Our target was a bacterial cupin domain-containing protein: MPALELPHHGRVTTVPLLRSQTGLTEEILIQRGTTLVHRLRLEPSEVLPWHVDPYVRVTVVLSGELLEIEYQDGDGREQVHVHPGQVDWDEPTNRPHRARNLGDPYEEVTIFFGEREGVPHQPASEA

Our starting nanobody, numbered sequentially along its chain, was: EVQLVESGGGLVQPGGSLRLSCAASGFPFRFYYMYWVRQAPGKGLEWVSEISGSGSTTKYPDSVKGRFTISRDNAKNTLYLQMNSLRPEDTAVYYCAKSLSIFYGDGFEYRGQGTLVTVSS

The predicted pose of the binder on its target:
Amino acid sequence: MPALELPHHGRVTTVPLLRSQTGLTEEILIQRGTTLVHRLRLEPSEVLPWHVDPYVRVTVVLSGELLEIEYQDGDGREQVHVHPGQVDWDEPTNRPHRARNLGDPYEEVTIFFGEREGVPHQPASEA
Amino acid sequence: EVQLVESGGGLVQPGGSLRLSCAASGFPFRFYYMYWVRQAPGKGLEWVSEISGSGSTTKYPDSVKGRFTISRDNAKNTLYLQMNSLRPEDTAVYYCAKSLSIFYGDGFEYRGQGTLVTVSS
């Protein structure tokens, strides 16, 4: 499905029939109740457009090297190094941000928990 | 398949209120950004509201800010638009729309016939 490049902040009047971006690959792998398992791939230089993350999620990095994260409410861009096998638990956020892949092809699988469970984040750092 | 069915339109006098509903099916509704867009006679589409998947963020253009409120009920797969202080220029067919992905920024699509709102003295 072809994708259209849209102004992230100027979307006042948008004609319907919009498509997913060329080169931005995403796939719903599992939908079960309110839980969604999703795969995302970003080729080098591709951008995950401006978005928020309104659900608790666990992300497993399958491949990748370096991402650049930009927030609309800040001045800076943050570089984030990633590696295959990395697992992150993330709480919801309403801060709009976007991600650019600055390195090798990036691929992740994310489990979204569509209802907040109230389960505390339990990092494995105490090993 | 994706279905979006709008309802709640009608004839109302200036200053009145209406509440629009959109019944959604065929996709994991709670994960998608949703929108209300409208088309006045002889005009193009105009975006009038946006809401994130959980409902945690909303956006409005200046033309409706303070008068329109978008909301959603993810348990019922339903999107709403509360329209207050209606003006003749709000007369349009209103469509609900879903984002193309679970991420904001790639645009949206609409599938329903819309619901007509007429504001006239």
């Amino acid at each position: 499905m072809p994708a259209l490049e849209l102004p992230h902040h100027g979307r006042v009047t948008t004609v319907p029939l919009l498509r997913s971006q060329t080169g931005l690959t995403e796939e719903i792998l599992i939908q079960r109740g309110t839980t969604l398992v999703h795969r995302l791939r970003l080729e080098p230089s591709e951008v995950l457009p401006w978005h928020v993350d309104p659900y608790v999620r666990v992300t497993v990095v399958l491949s990748g090297e370096l991402l650049e994260i930009e927030y609309q409410d800040g001045d800076g861009r943050e570089q984030v190094h990633v590696h295959p096998g990395q697992v992150d638990w993330d709480e919801p956020t309403n801060r709009p941000h976007r991600a650019r892949n600055l390195g090798d092809p990036y691929e992740e699988v994310t489990i979204f928990f569509g209802e907040r469970e109230g389960v505390p984040h339990q990092p494995a750092s105490e090993a | 398949e994706v279905q979006l069915v709008e309802s709640g339109g009608g004839l109302v006098q200036p200053g009145g209120s209406l509440r629009l509903s959109c019944a959604a099916s065929g996709f994991p509704f709670r994960f998608y950004y949703m929108y209300w867009v409208r088309q006045a006679p002889g005009k193009g589409l105009e975006w009038v509201s946006e809401i994130s998947g959980s409902g945690s963020t909303t956006k409005y253009p200046d033309s409706v800010k303070g008068r329109f409120t978008i909301s959603r009920d993810n348990a019922k797969n339903t999107l709403y638009l509360q329209m207050n202080s209606l003006r003749p220029e709000d007369t349009a067919v209103y469509y609900c729309a879903k984002s193309l992905s679970i991420f904001y920024g790639d645009g949206f699509e609409y599938r329903g016939q819309g619901t007509l709102v007429t504001v006239s003295s």

Every structure and every verdict on binding here came from computation rather than experiment.

We began with two binder mutations, R30H and Y104V. In CDR1, R30 lay against target T34, Y55 and G114, hydrogen bonding to the latter two, while Y104 in CDR3 touched target W50 and H51. Binding-wise, the variant was predicted to be impaired, so the starting sequence remained our working design. No reliable complex emerged, and either mutation could have been responsible.

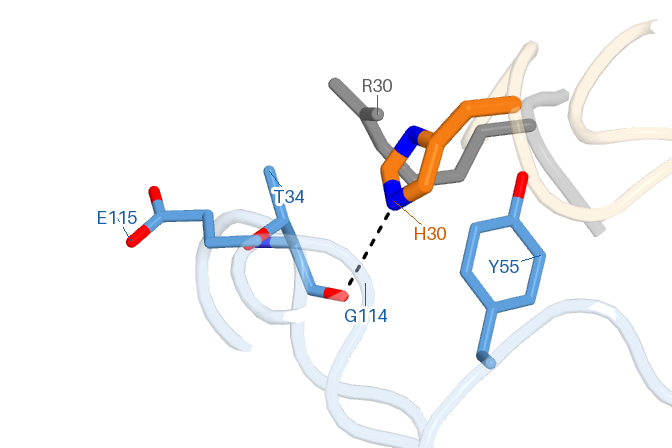
R30H is shown near target T34, Y55, G114 and E115, with the old side chain gray, the new one orange and target residues blue. Dashes in these pictures mark polar contacts in a single prediction; the discussion ignores those that don't recur across predictions.

The next step was E109D, at a CDR3 glutamate with no lasting target contact. In this variant, predicted recognition of the target was better, and we kept it. D109 only grazed target L17 and L18, but the binder shifted: its Y104 traded target W50 for P49, and its S54 left target P54. The shorter acid may have helped indirectly, by changing how the loop sat.

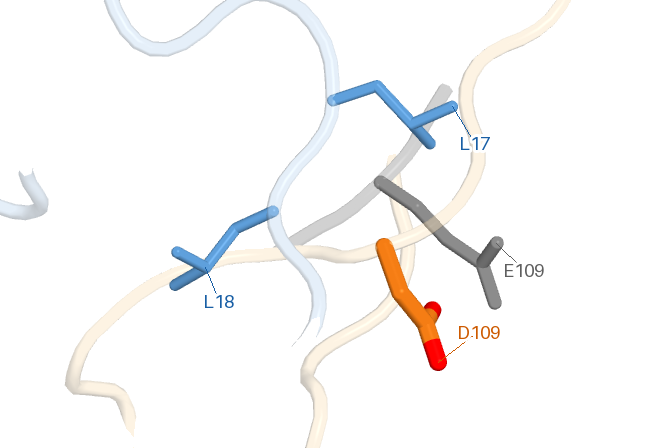
E109D appears beside target L17 and L18, with the old binder laid onto the new pose.

Then came P28L, E50S, Y104N and Y110E. In CDR1, P28 nestled against target I28, Q31 and L36, and Y104 now met target L24, L48 and P49. Binder E50 and Y110 had no steady partners. Put simply, the model had this variant sticking far less tightly, and we dropped it. It could not be placed with confidence, possibly because two packing residues changed at once.

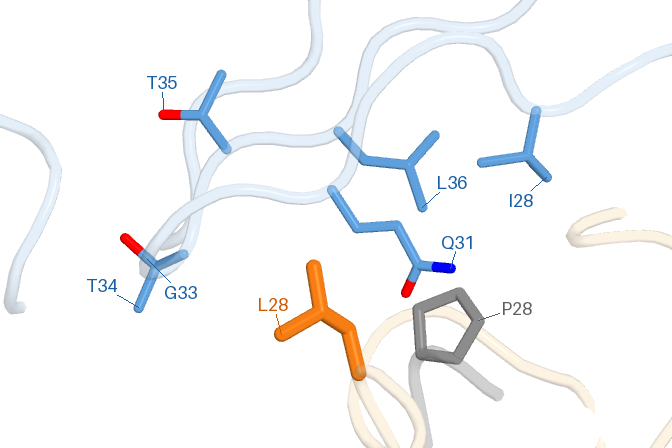
P28L is shown with target I28, Q31, T34 and L36.

We next combined P28A, S54A, L100Y and Y104F. Binder P28 and Y104 had the contacts we just saw, S54 in CDR2 brushed target Y55 and E117, and L100 in CDR3 skimmed target L18, R19 and S20. In the prediction, the set appeared to impair binding severely. We discarded it, with no dependable structure to tell us which mutation mattered.

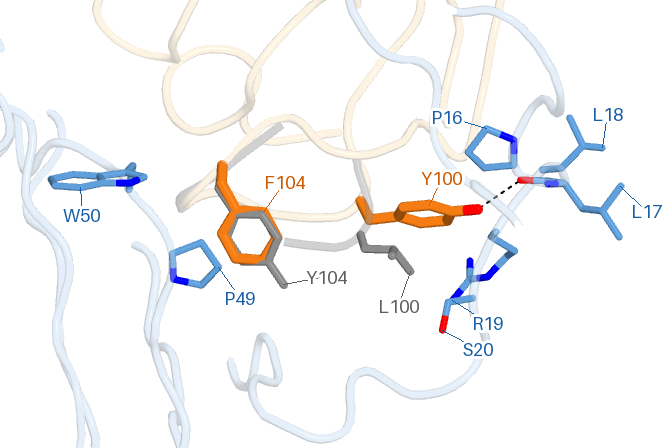
Y104F and L100Y are drawn with target P16 through S20, P49 and W50.

G105P changed a CDR3 glycine that had no regular contact with the target. Here the mutation lowered predicted binding, so glycine stayed. The proline found no steady partner either, and the pose moved. Because proline restricts the backbone, it may have denied the loop a useful shape.

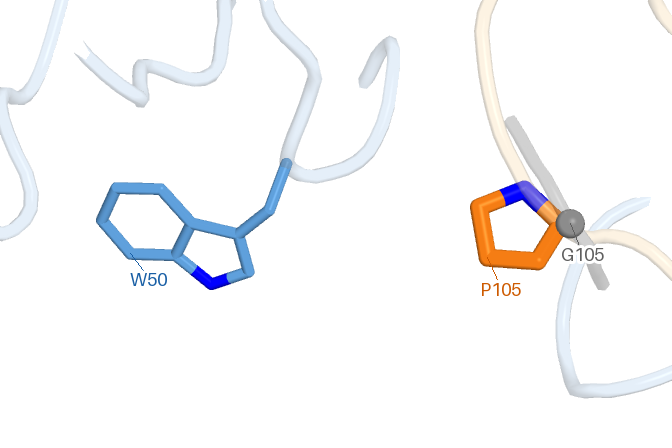
G105P appears near target W50, with the old binder laid onto the new pose.

F31L and F103T replaced two aromatic rings. F31 in CDR1 sat among target T34, L36, Y55, F112 and G114, and F103 in CDR3 among target E26, H38, L48, H51 and F112. Computed binding was far worse than that of the working design, which we retained. There was no convincing pose, perhaps because the smaller side chains left these patches underfilled.

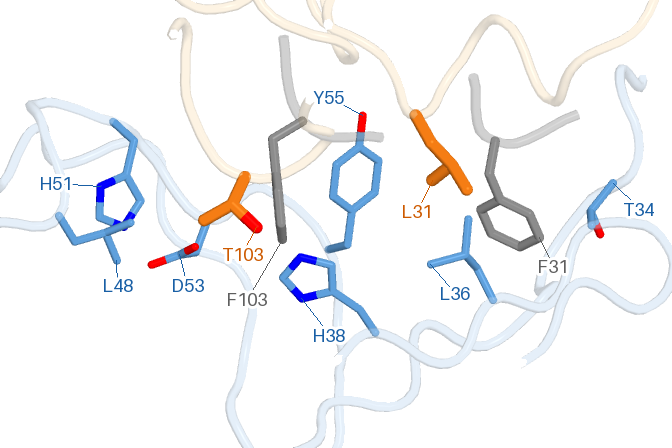
F103T and F31L are shown among target T34, L36, H38, L48, H51 and Y55.

The following step joined F31N, F103M, Y104F and Y110W. The first three replaced rings resting on the target, around Y55, H51 and P49 respectively, whereas binder Y110 lacked a stable contact. Binding-wise, the variant was heavily impaired in the model, and we set it aside. No trustworthy complex formed. Lost aromatic packing was a plausible cause, though no mutation was isolated.

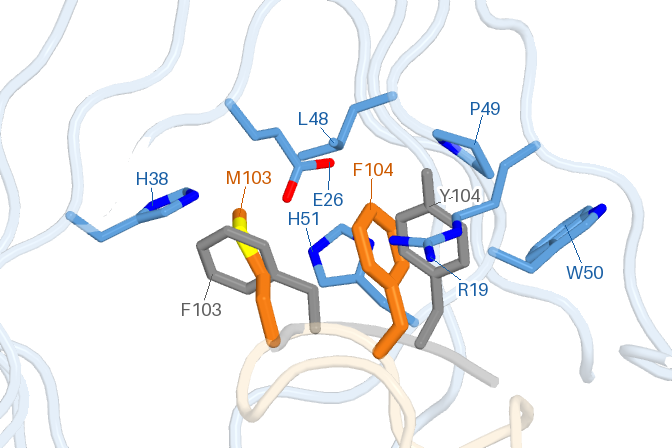
F103M and Y104F appear with target E26, H38 and L48 through H51.

Within CDR3, we then tried L100W, I102L, G105W and D106L. I102 pressed on target H38 and F112, and D106 on target L4. L100 lightly touched target L18 through S20, and G105 had no steady partner. Predicted recognition of the target was much poorer, and we kept none of them. The pose was uncertain, but two added tryptophans might have crowded the loop.

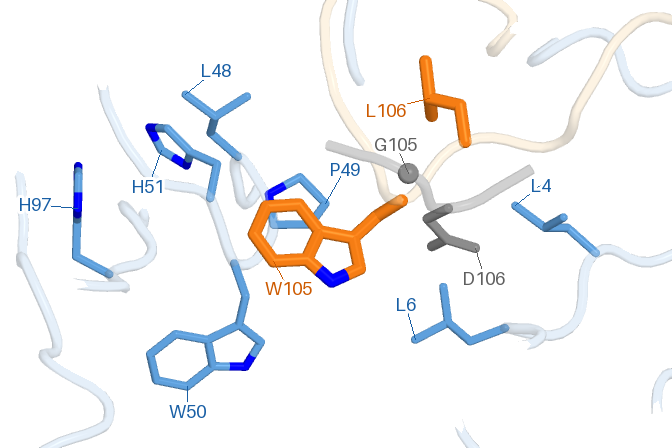
D106L and G105W are laid onto the earlier pose, near target L4, L6 and L48 through H51.

Next were I102E and G107I. Binder I102 leaned on target H38 and F112, while G107 in the same loop just reached target L18. Put simply, the pair was predicted to make the binder stick far less tightly, and was rejected. Without a credible complex, we could only suspect the cost of burying a charge against aromatic rings, or of losing a flexible glycine.

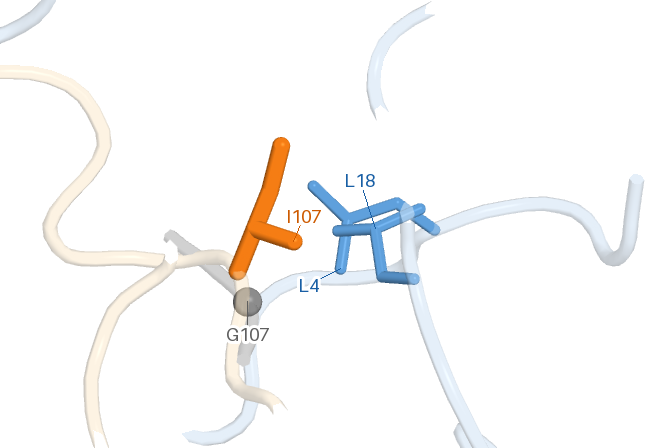
G107I is laid onto the earlier pose beside target L4 and L18.

R30Y took us back to CDR1, where the arginine touched target T34 and made a backbone hydrogen bond to target Y55. The mutation appeared to impair modelled binding, so arginine stayed. The tyrosine met target Y55 and G114 and hydrogen bonded to the latter's backbone, in a shifted pose. That exchange of contacts did not clearly explain the loss.

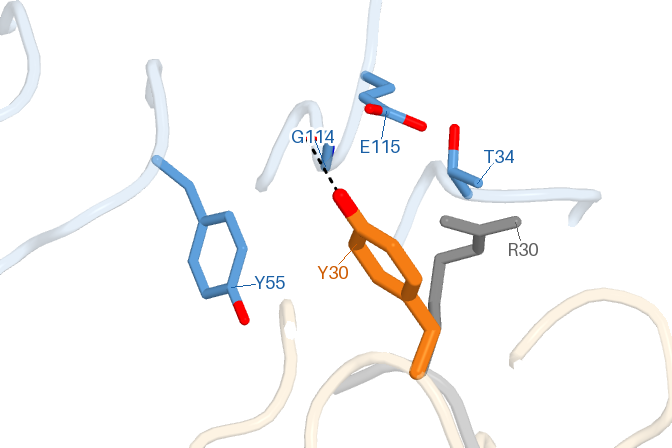
R30Y is shown with target T34, Y55, G114 and E115.

P28G altered the CDR1 proline seated against target I28, Q31 and L36. Here one mutation sharply lowered predicted binding, and we kept the proline. The model settled on no clear pose. Glycine probably cost both a nonpolar contact and the stiffness that held the loop in place.

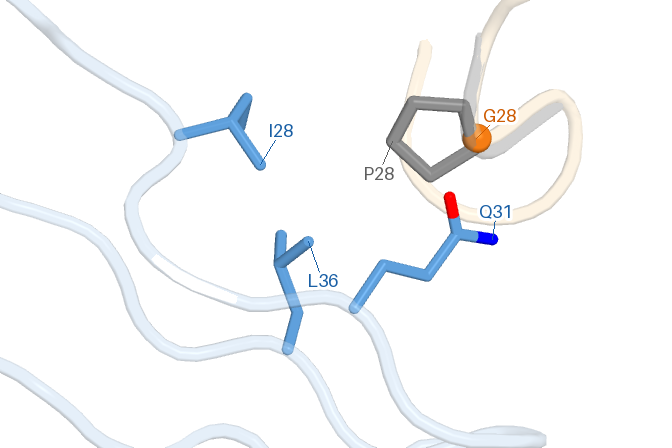
P28G is laid onto the earlier pose with target I28, Q31 and L36.

We then paired K59H with I102S. K59 in CDR2 made no consistent contact, and I102 lay on target H38 and F112. Expected binding fell far below that of the working design, which stood. No reliable pose was found. Losing the hydrophobic isoleucine seemed the likelier cause, although this step could not separate the two.

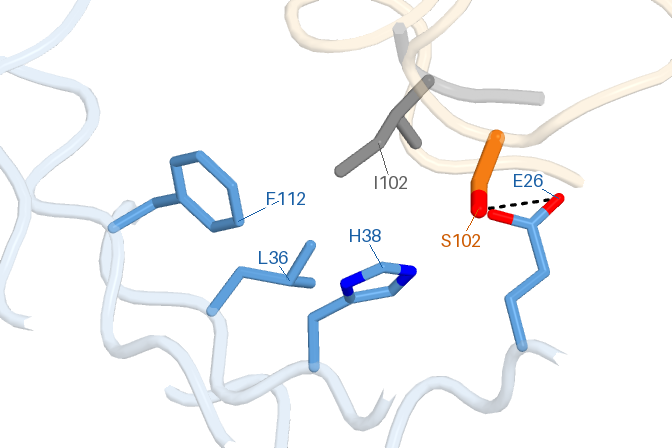
I102S appears among target E26, L36, H38 and F112.

S54A and Y104P followed. The serine grazed target Y55 and E117, and the tyrosine covered target L24, L48 and P49. Binding-wise, the prediction was greatly impaired, and we moved on without them. The binder's placement was unresolved, but proline may have both removed the ring's packing and distorted CDR3.

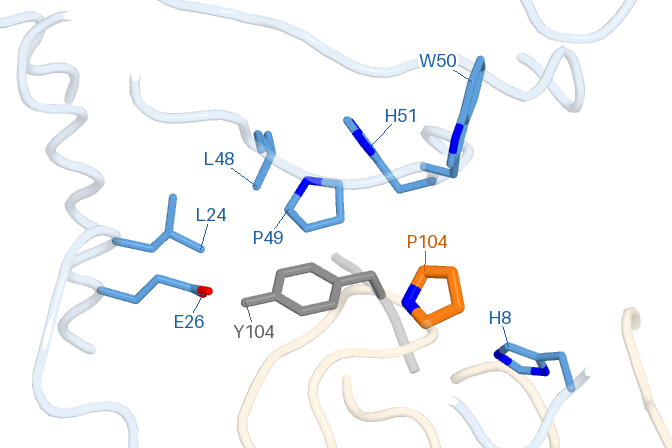
Y104P is laid onto the earlier pose near target L24, E26 and L48 through H51.

Another CDR3 step brought D106Y and F108I. D106 touched target L4, and F108 shared a backbone-to-backbone hydrogen bond with target L18. In this variant, computed recognition was poorer, so neither was adopted. Y106 reached target L24 and P49, but I108 merely brushed target L18. As the pose moved, binder F103 lost target F112 and binder Y104 lost target P49. Those losses apparently outweighed the gains.

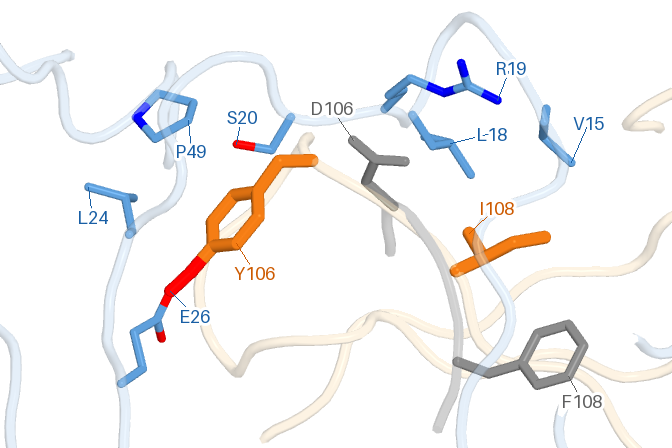
D106Y and F108I are drawn with target V15, L18, L24 and P49.

D106L, now on its own, replaced that same aspartate beside target L4. Put simply, it made the modelled binder stick much less tightly, and the aspartate stayed. No well-defined complex remained. Leucine might seem a natural partner for another leucine, so the aspartate may have mattered more for the loop's shape or solvation than for that contact.

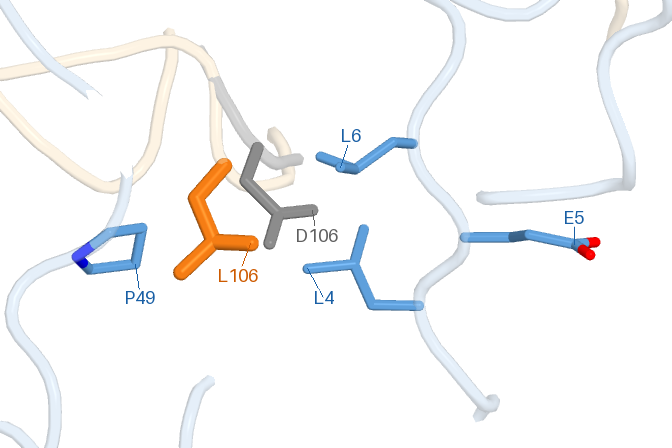
D106L is laid onto the earlier pose near target L4, E5, L6 and P49.

In CDR2 we tried G53S and S54T. Both old residues made glancing contact with target Y55, and S54 also with target E117. The pair appeared to improve predicted binding, and joined the working design. T54 settled against target P54 and Y55, which S53 lightly touched. With a shift in pose, binder R30 gained packing on target G114, and binder Y32 on target I28. Slightly larger side chains may have filled a gap, though neither could take sole credit.

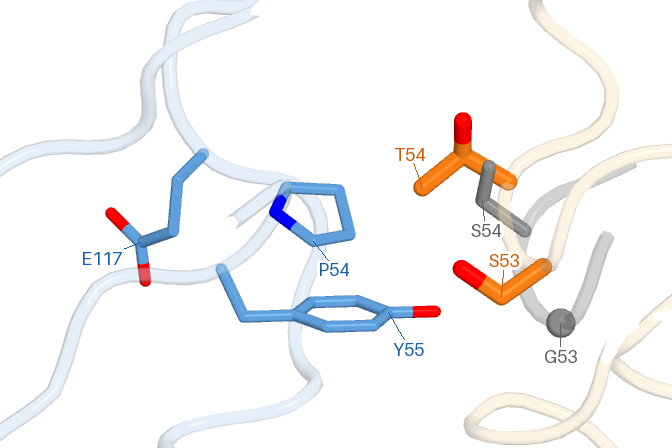
S54T and G53S appear beside target P54, Y55 and E117.

F31V changed the CDR1 ring that now lay against target L36, Y55, F112 and G114. Here the mutation lowered computed binding steeply, so phenylalanine remained. The variant had no dependable pose. Valine is hydrophobic too, which suggested that this patch called for the reach and flat face of a ring.

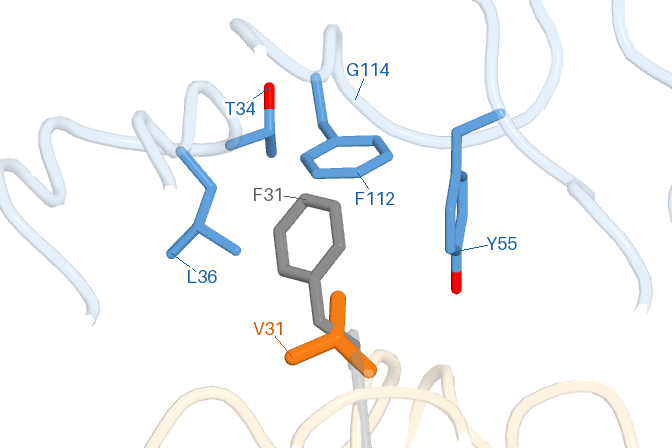
F31V is shown among target T34, L36, Y55, F112 and G114.

Then we combined R30L, Y33F, L100K and F103Y. R30 touched target T34 and G114 and hydrogen bonded to target Y55 and G114, while Y33 in CDR1 had no steady partner. L100 skimmed target L18 through S20, and F103 met target E26, H38, L48 and H51. Predicted binding was better than that of the working design, and we kept all four. In a shifted pose, L30 lay on target T34, Y55 and G114, keeping the backbone bond to Y55. Y103 held the old ring's contacts and added target F112, while binder F33 and K100 made no lasting contact. Better packing at positions 30 and 103 was a plausible reason, but neither mutation was tested alone.

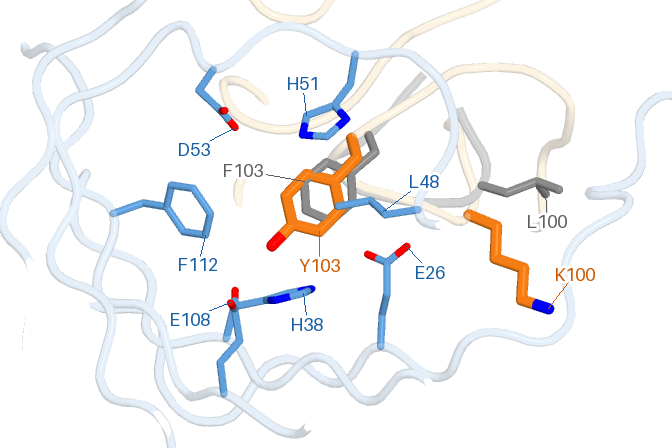
F103Y and L100K are drawn with target E26, H38, L48, H51 and F112.

That gave us the best design, carrying R30L, Y33F, G53S, S54T, L100K, F103Y and E109D. It was predicted to bind far better than the start, with moderate confidence in its interface.

Its sequence was: EVQLVESGGGLVQPGGSLRLSCAASGFPFLFYFMYWVRQAPGKGLEWVSEISSTGSTTKYPDSVKGRFTISRDNAKNTLYLQMNSLRPEDTAVYYCAKSKSIYYGDGFDYRGQGTLVTVSS

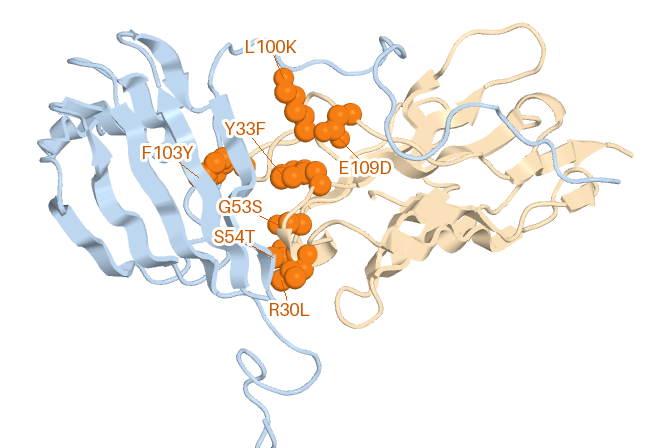
The whole final complex shows the target in pale blue and the binder in pale orange, with side chains that differ from the start as orange spheres.

So what did this target want from a binder? In CDR1, the predictions favored proline at 28 against target I28, Q31 and L36, and phenylalanine at 31 against target L36, Y55 and F112. Single mutations supported both. Position 30 bonded to target Y55 through its backbone and accommodated arginine or leucine, whereas tyrosine fared worse. In CDR2, serine and threonine at 53 and 54 together suited target P54 and Y55.

In CDR3, the models favored isoleucine at 102 on target H38 and F112, an aromatic ring at 103 by target L48 and H51, and tyrosine at 104 by target L24 and P49, though that evidence came from combined mutations. Binder S101 and the backbone of I102 hydrogen bonded to target E26. Aspartate was preferred at 106 and 109, and in the final model binder residues 108 to 111 ran along target G10, R11, V12 and V15, secured partly by backbone hydrogen bonds.

The predictions argued against shrinking the central packing residues, making 102 polar or charged, putting proline at 104 or 105, and placing a bulky hydrophobic side chain at 106. They favored preserving that largely nonpolar core and adjusting the fit around it.